Scientist: The target is a DUF6877 domain-containing protein, with this sequence: MQTKMTPADRLSELVSDNNIPVTALFDVKSRINDWLAAGGNLNDEYMWMQVRYIENIAKRMGELGGSL

The starting design is a 93-residue minibinder: SKKEIKMKRMQLILKIGENAALLLGIGATRKVIAFAKKADEAEKAIEEGEEEEIEEDIEELIKIAEELKKVAGPEALKIVKEILKKLEELRNV

This is the structural model for those sequences.
């Protein structure tokens, strides 16, 4: 068993634990499905890009909620 | 309100759908494919406001996810548990 977090583990955690808009959830679901359909791997850099995409959204949602 | 319920349901089913896509990437077994397909049906039912279909789809999703949990390898198990948690939340909306 790997001891470090995979992109899939991190993405699942982020989506589950944060306020993510439905449009972003739909986008990332579509991106994952499209990547897999193209023969992509869940551990590819593309998947880490999706993690960063959701991390940035979660941070902005937390900052906006915290400010208001 | 009915608008707030629909939006909460959409958020939950899309979180479930995102996790289903991850499961497909880990291993697209027949059961995982069936789960992902049913989740797409549930998303449509929620979008259309079909209450009886929503309830039926949620119960079927729980059934499939419980079966997946029994056979999940270590990579998938964490995600299946999160799916079950979200399905319980969805059922209680």
């Amino acid at each position: 068993m790997q001891t470090k977090m995979t992109p899939a583990d991190r993405l699942s955690e982020l989506v589950s634990d944060n306020n993510i808009p439905v449009t972003a959830l739909f986008d990332v679901k579509s991106r994952i499905n499209d990547w897999l359909a193209a023969g992509g791997n869940l551990n590819d850099e593309y998947m880490w890009m999706q993690v960063r995409y959701i991390e940035n959204i979660a941070k902005r949602m937390g900052e906006l909620g915290g400010s208001l | 309100s009915k608008k707030e319920i629909k939006m909460k349901r959409m958020q939950l089913i899309l979180k479930i759908g995102e996790n289903a896509a991850l499961l497909l990437g880990i291993g697209a077994t027949r059961k995982v494919i069936a789960f992902a397909k049913k989740a797409d049906e549930a998303e449509k039912a929620i979008e259309e406001g079909e209450e009886e279909e929503i309830e039926e789809d949620i119960e079927e999703l729980i059934k499939i996810a419980e079966e997946l949990k029994k056979v999940a390898g270590p990579e998938a198990l964490k995600i299946v548990k999160e799916i079950l948690k979200k399905l319980e939340e969805l059922r209680n909306v």

What does the site look like?

Colleague: It is mostly helical. Binder helix 1 lies along a hydrophobic surface that includes target V15, V22, L25, F26 and I32. Helix 2 offers acidic side chains to target K29, and helix 4 reaches target D9 and S16. All the structures and binding effects we discuss are computed, not measured.

Scientist: In the first trial, would M10Y, N19H and K86S make the binder hold on more firmly?

Colleague: Yes, far more firmly in the prediction, so this becomes the parent, the design we build on. In helix 1, H19 keeps the asparagine's hydrogen bond to target S12 and adds packing against target S12 and V15. Y10 rests on target V22, which methionine only grazes, while S86 in helix 4 lets go of target S16. The rings may fill the interface better, but no single substitution can take the credit.

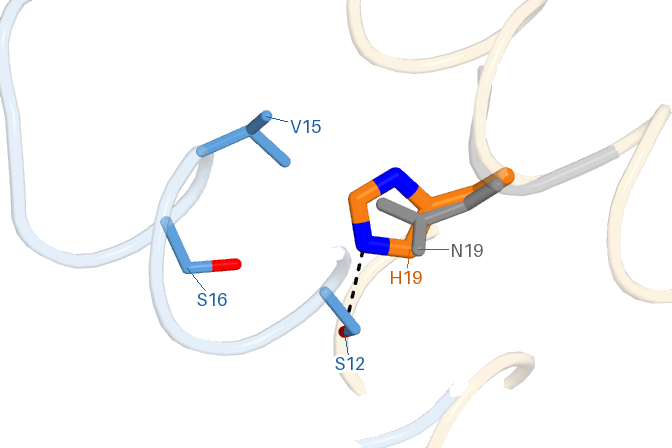
N19H beside target S12, V15 and S16, with the old side chain gray, the new one orange and target residues blue. Throughout, dashed lines are the polar contacts of just the one model drawn; the discussion ignores those that don't recur across predictions.

Scientist: What is the verdict on Q11T, L22A and I26T?

Colleague: Strongly detrimental to predicted binding. In the parent's helix 1, Q11 hydrogen-bonds to target N19, L22 meets target A8, and I26 brushes target L42. Smaller side chains may fall short of these partners, but the variant has no reliable pose to confirm that.

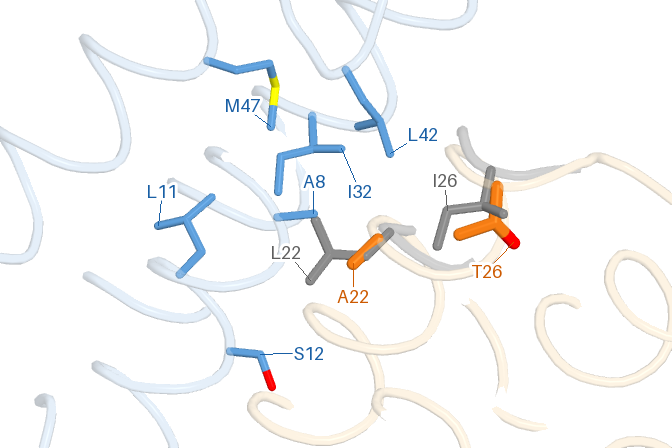
L22A and I26T overlaid on the parent's pose, near target A8, I32 and L42.

Scientist: In which direction do L14I, E18Q and H19N push binding?

Colleague: Sharply downward, as modelled. The parent's L14 nestles against target V22, L25 and F26, its E18 skims the surface around target V28, and its H19 engages target S12 and V15. The variant cannot be placed with confidence, so the cause remains open.

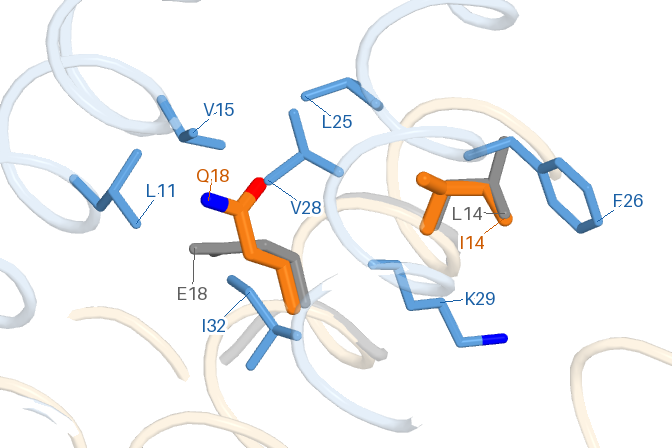
E18Q and L14I with target V15, L25, F26 and V28.

Scientist: Can you tell me whether A28G and K81E improve affinity?

Colleague: No, predicted affinity is steady, and the parent stays. Neither binder position, 28 in a loop or 81 in helix 4, has a lasting target contact before or after. Binder D40 gains a salt bridge to target K29, without evident benefit.

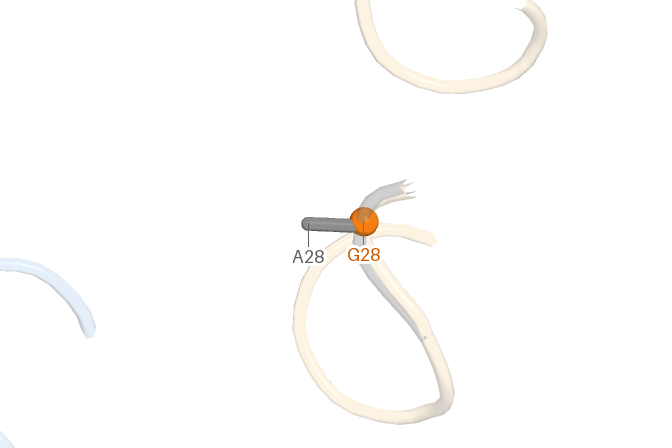
A28G, with no target residue close enough to draw.

Scientist: Do L22I, G25A and E82K improve binding?

Colleague: No, they make predicted binding much worse and leave the pose uncertain. In the parent, L22 touches target A8, G25 lies near target L36 and L42, and E82 hydrogen-bonds to target S16. Altered branching or an added methyl could disturb the fit of helix 1, though the charge reversal in helix 4 clouds that reading.

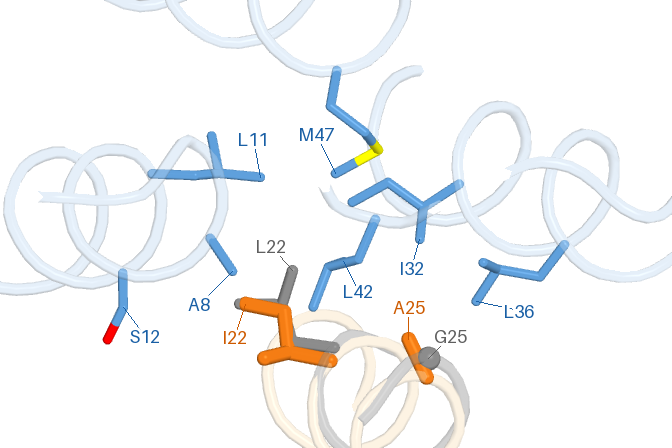
L22I and G25A near target A8, I32, L36 and L42.

Scientist: With K2N and G25A, would the binder grip more tightly?

Colleague: No, its predicted grip is far weaker, with no dependable pose. Binder K2 has no regular target contact in the parent, so suspicion falls on G25A. Glycine, lacking a side chain, may let helix 1 approach target L36 and L42 closely.

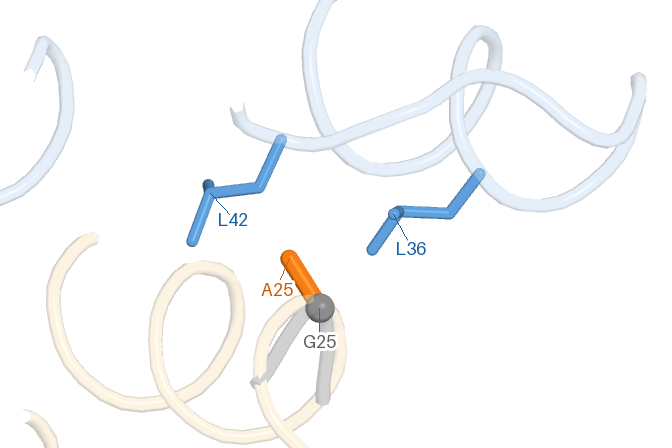
G25A beside target L36 and L42.

Scientist: Your verdict on G17A, H19S and I26L?

Colleague: Highly detrimental, by the computation. The parent's G17 and I26 lightly touch target K29 and L42, respectively, and its H19 sits against target S12 and V15. Alanine might crowd the interface, and serine offers less packing surface than histidine, but the new contacts are too uncertain to judge.

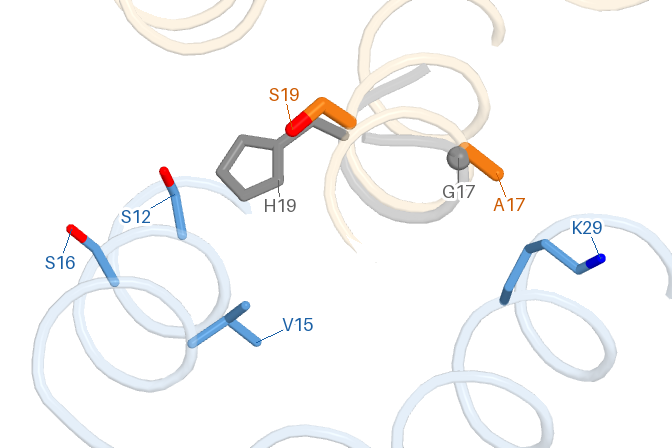
H19S and G17A with target S12, V15, S16 and K29.

Scientist: Which way do E82R and S86K move binding?

Colleague: Upward in the prediction, and both enter the parent. Where E82 only hydrogen-bonds to target S16, R82 forms a salt bridge with target D9, hydrogen-bonds to that residue's backbone and to target S12, and lies along target E13 and S16. The restored K86 reaches the backbone of target S16. Long, positive side chains on helix 4 plausibly suit this acidic, polar stretch, though their contributions are not separated.

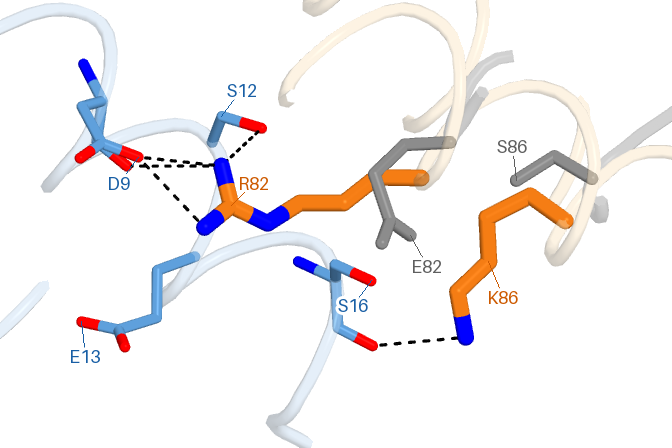
E82R and S86K with target D9, S12, E13 and S16.

Scientist: Could you say whether L14I and H19Y raise affinity?

Colleague: No, expected affinity drops steeply, and no trustworthy pose emerges. The parent's L14 contacts target V22 and L25, while its H19 hydrogen-bonds to target S12. Tyrosine may be too large, or isoleucine's branch near the backbone may fit poorly. Both L14I trials so far also change binder position 19, so neither isolates it.

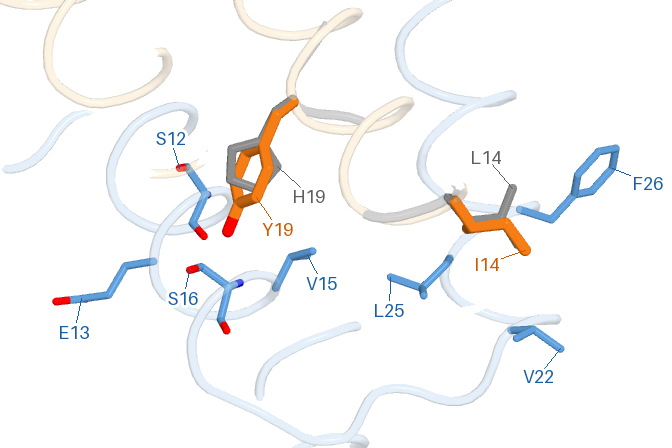
L14I and H19Y overlaid on the parent's pose, near target S12, V15, V22 and L25.

Scientist: Do G17Q, L22Y and G25M help binding?

Colleague: No, modelled binding is much worse. Binder Q17 grazes target K29, as glycine does. Y22 trades target A8 for L11, and M25 reaches target A8, I32, W35 and M47. Farther along helix 1, however, Q11 loses its hydrogen bonds to target N19 and I20. Bulk at one end may shift the helix at the other.

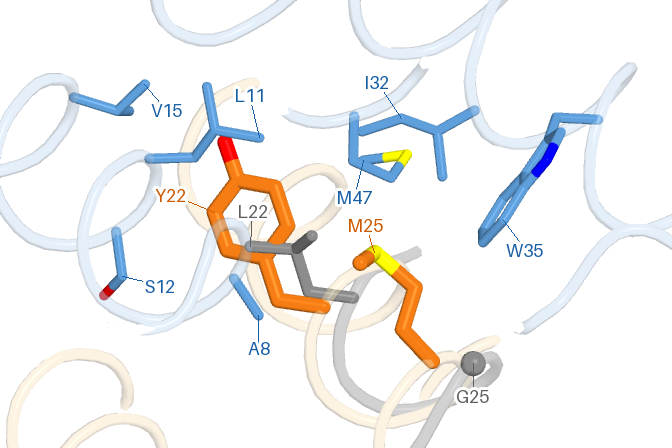
L22Y and G25M among target A8, L11, I32, W35 and M47.

Scientist: Would E18W and I26L give a firmer hold?

Colleague: No, a far weaker one is predicted. Binder E18 contacts target V15 and I32, whereas W18 spreads over target L11, V15, L25 and V28. Binder L26 also settles against target L42. Yet binder Q11 again loses its hydrogen bonds, and Y10 leaves target V22. Extra local packing seems to cost the helix its overall fit.

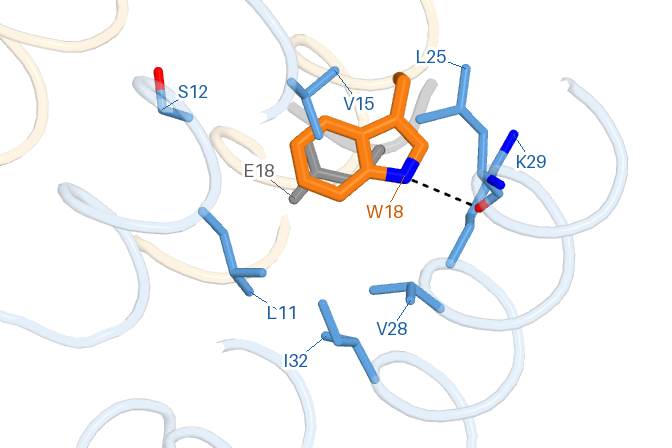
E18W among target L11, V15, L25, V28 and I32.

Scientist: What is the verdict on Q11F, K78L and I79A?

Colleague: Severely detrimental in the prediction. The parent's Q11 hydrogen-bonds to the target loop at N19 and I20, its K78 pairs with target D9, and its I79 skims target A8 and S12. Phenylalanine and leucine cannot supply those polar links, a plausible cause, although the variant's placement is unresolved.

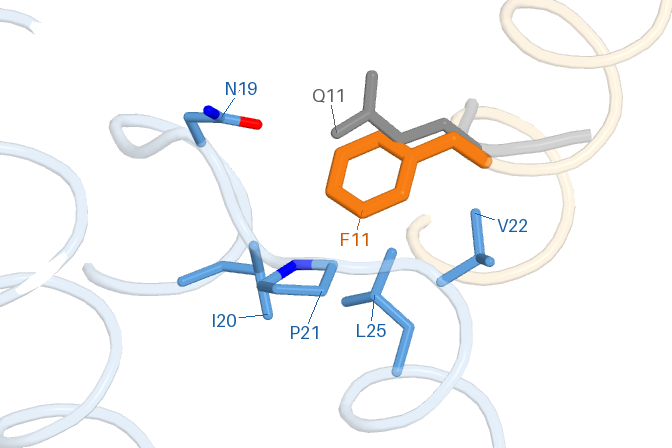
Q11F overlaid on the parent's pose, beside target N19, I20 and V22.

Scientist: In which direction do L14D and K15A send binding?

Colleague: Far downward, as computed. In helix 1, D14 keeps target V22 but loses target L25. A15 gives up lysine's hydrogen bonds to the target backbone at V15 and N18, along with most of its packing. Losing that anchor while putting a charge beside a hydrophobic patch probably explains the drop.

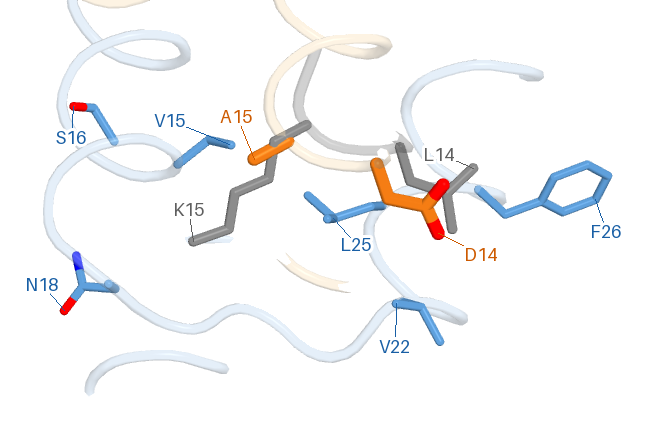
K15A and L14D with target V15, N18, V22 and L25.

Scientist: Can you tell me whether Y10M and E18V improve affinity?

Colleague: Yes, predicted affinity improves, and this becomes the parent. Binder V18 sits against target L25, V28 and K29, replacing glutamate's contacts with target V15 and I32, and binder L14 regains target F26. M10 has less contact with target V22 than tyrosine does. A compact nonpolar residue at 18 probably avoids the cost of burying a charge, but the substitutions are only tested together.

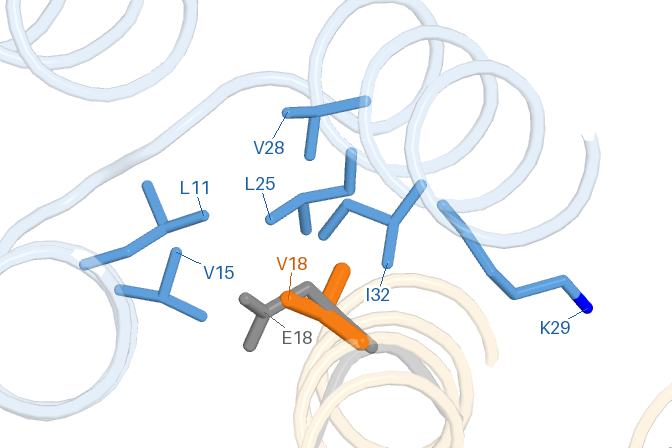
E18V among target V15, L25, V28, K29 and I32.

Scientist: Do L14N, D40P and E43A improve binding?

Colleague: No, they are predicted to be roughly neutral, so the parent stays. Binder N14 keeps target L25 but loses V22 and F26, and helix 2 loses its salt bridges to target K29. Those bridges look dispensable, though the contacts do not explain why so much loss is tolerated.

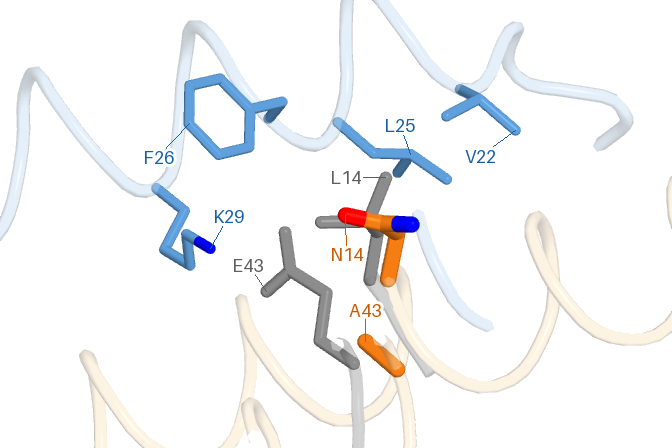
L14N and E43A with target V22, L25, F26 and K29.

Scientist: With H19N and V93L, would the binder hold on more firmly?

Colleague: No, about as firmly in the model, and neither is kept. Binder N19 hydrogen-bonds to target S12 and S16, perhaps offsetting the lost histidine packing. The binder's terminal residue 93 has no stable target contact either way. Histidine thus appears unnecessary in this parent.

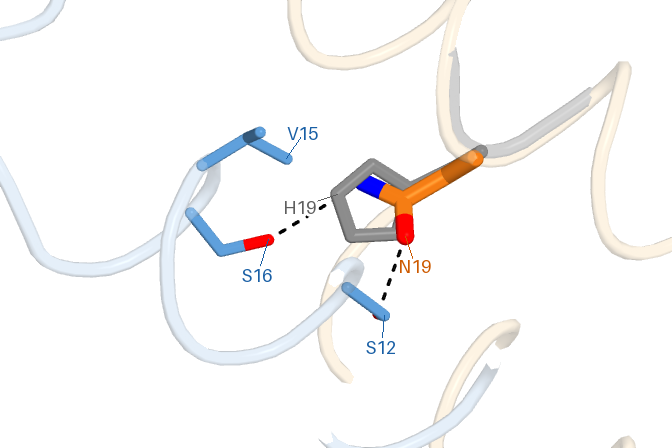
H19N beside target S12, V15 and S16.

Scientist: And the verdict on M7E, I26M and R82K?

Colleague: Neutral for predicted binding, leaving the parent unchanged. Binder E7 largely withdraws from target V22, and M26 stays peripheral, near target A8 and L42. Of arginine's network, K82 retains only the hydrogen bond to target S12, suggesting that the full network is not required.

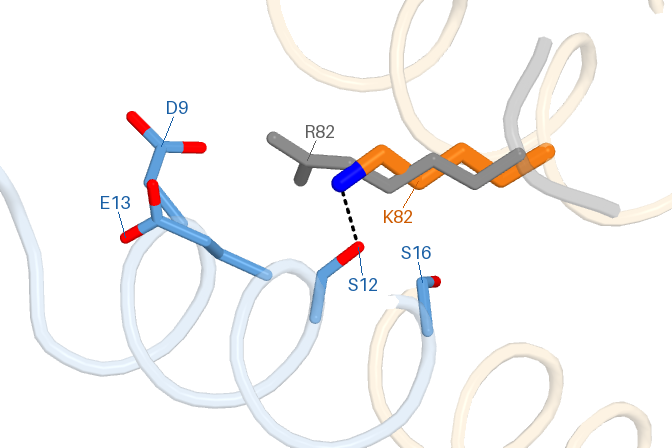
R82K with target D9, S12, E13 and S16.

Scientist: Which way do H19L and K86L push binding?

Colleague: Nowhere; predicted binding stays put, as does the parent. Binder L19 still covers target S12 and V15 without histidine's hydrogen bonds, while L86 loses lysine's bond to the backbone of target S16. Packing may be enough at binder position 19.

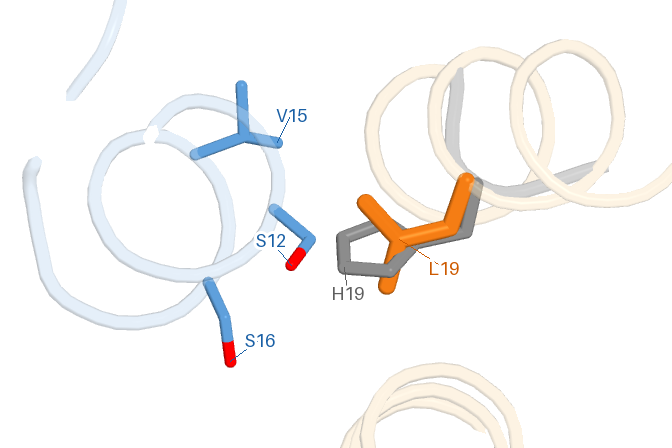
H19L beside target S12, V15 and S16.

Scientist: Could you say whether E43N and K78H raise affinity?

Colleague: No, computed affinity is about the same, and neither carries forward. Binder N43 loses the salt bridge to target K29, and H78 replaces the one to target D9 with a hydrogen bond. These charge pairs may add little because water competes for them.

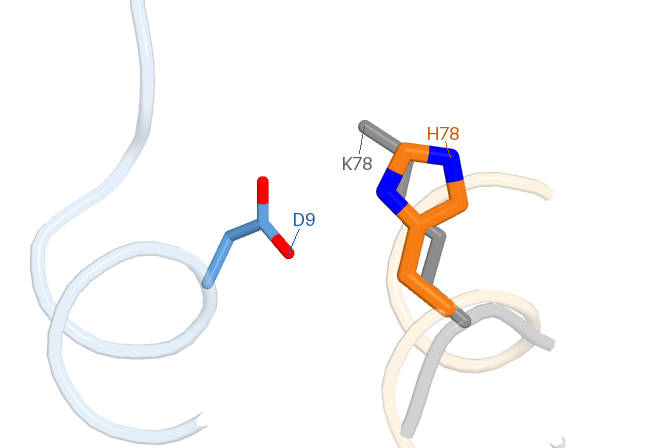
K78H beside target D9.

Scientist: Which design comes out best overall?

Colleague: The parent formed by Y10M and E18V. It differs from the start by E18V, N19H and E82R, and has far better predicted binding and a confidently modelled interface. Its sequence is: SKKEIKMKRMQLILKIGVHAALLLGIGATRKVIAFAKKADEAEKAIEEGEEEEIEEDIEELIKIAEELKKVAGPEALKIVKRILKKLEELRNV

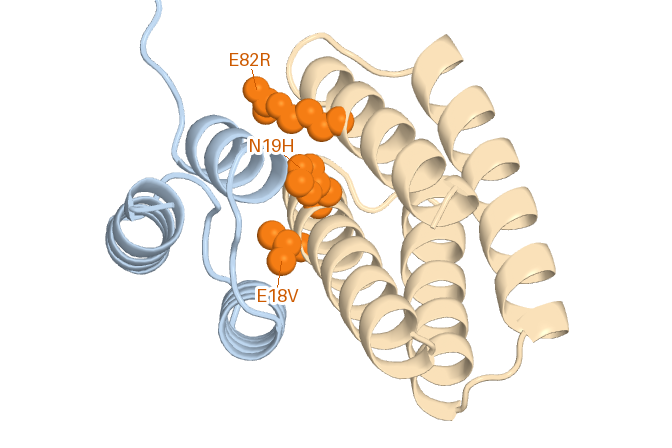
The whole final complex, with the target pale blue, the binder pale orange and side chains that differ from the start as orange spheres.

Scientist: So what does this target want from a binder?

Colleague: The predictions favor a closely fitting helix 1. Binder Q11 and K15 supply hydrogen bonds around the target's N18 to I20 loop, while binder L14, V18, A21 and L22 cover the hydrophobic surface. Binder position 19 accepts histidine, asparagine or leucine, and 14 tolerates asparagine. On helix 4, they favor arginine or lysine at 82, facing target S12 and its acidic neighbors. The salt bridges from binder positions 40, 43 and 78 seem less important.

They disfavor designs that replace binder Q11, K15 or L22, enlarge G17 or G25, put tryptophan at 18 or tyrosine at 19, or put isoleucine or aspartate at 14. Each warning comes from combined substitutions, so individual blame is an inference. Overall, the predictions favor modestly sized side chains that preserve the loop hydrogen bonds over bulky ones that add contacts at their expense.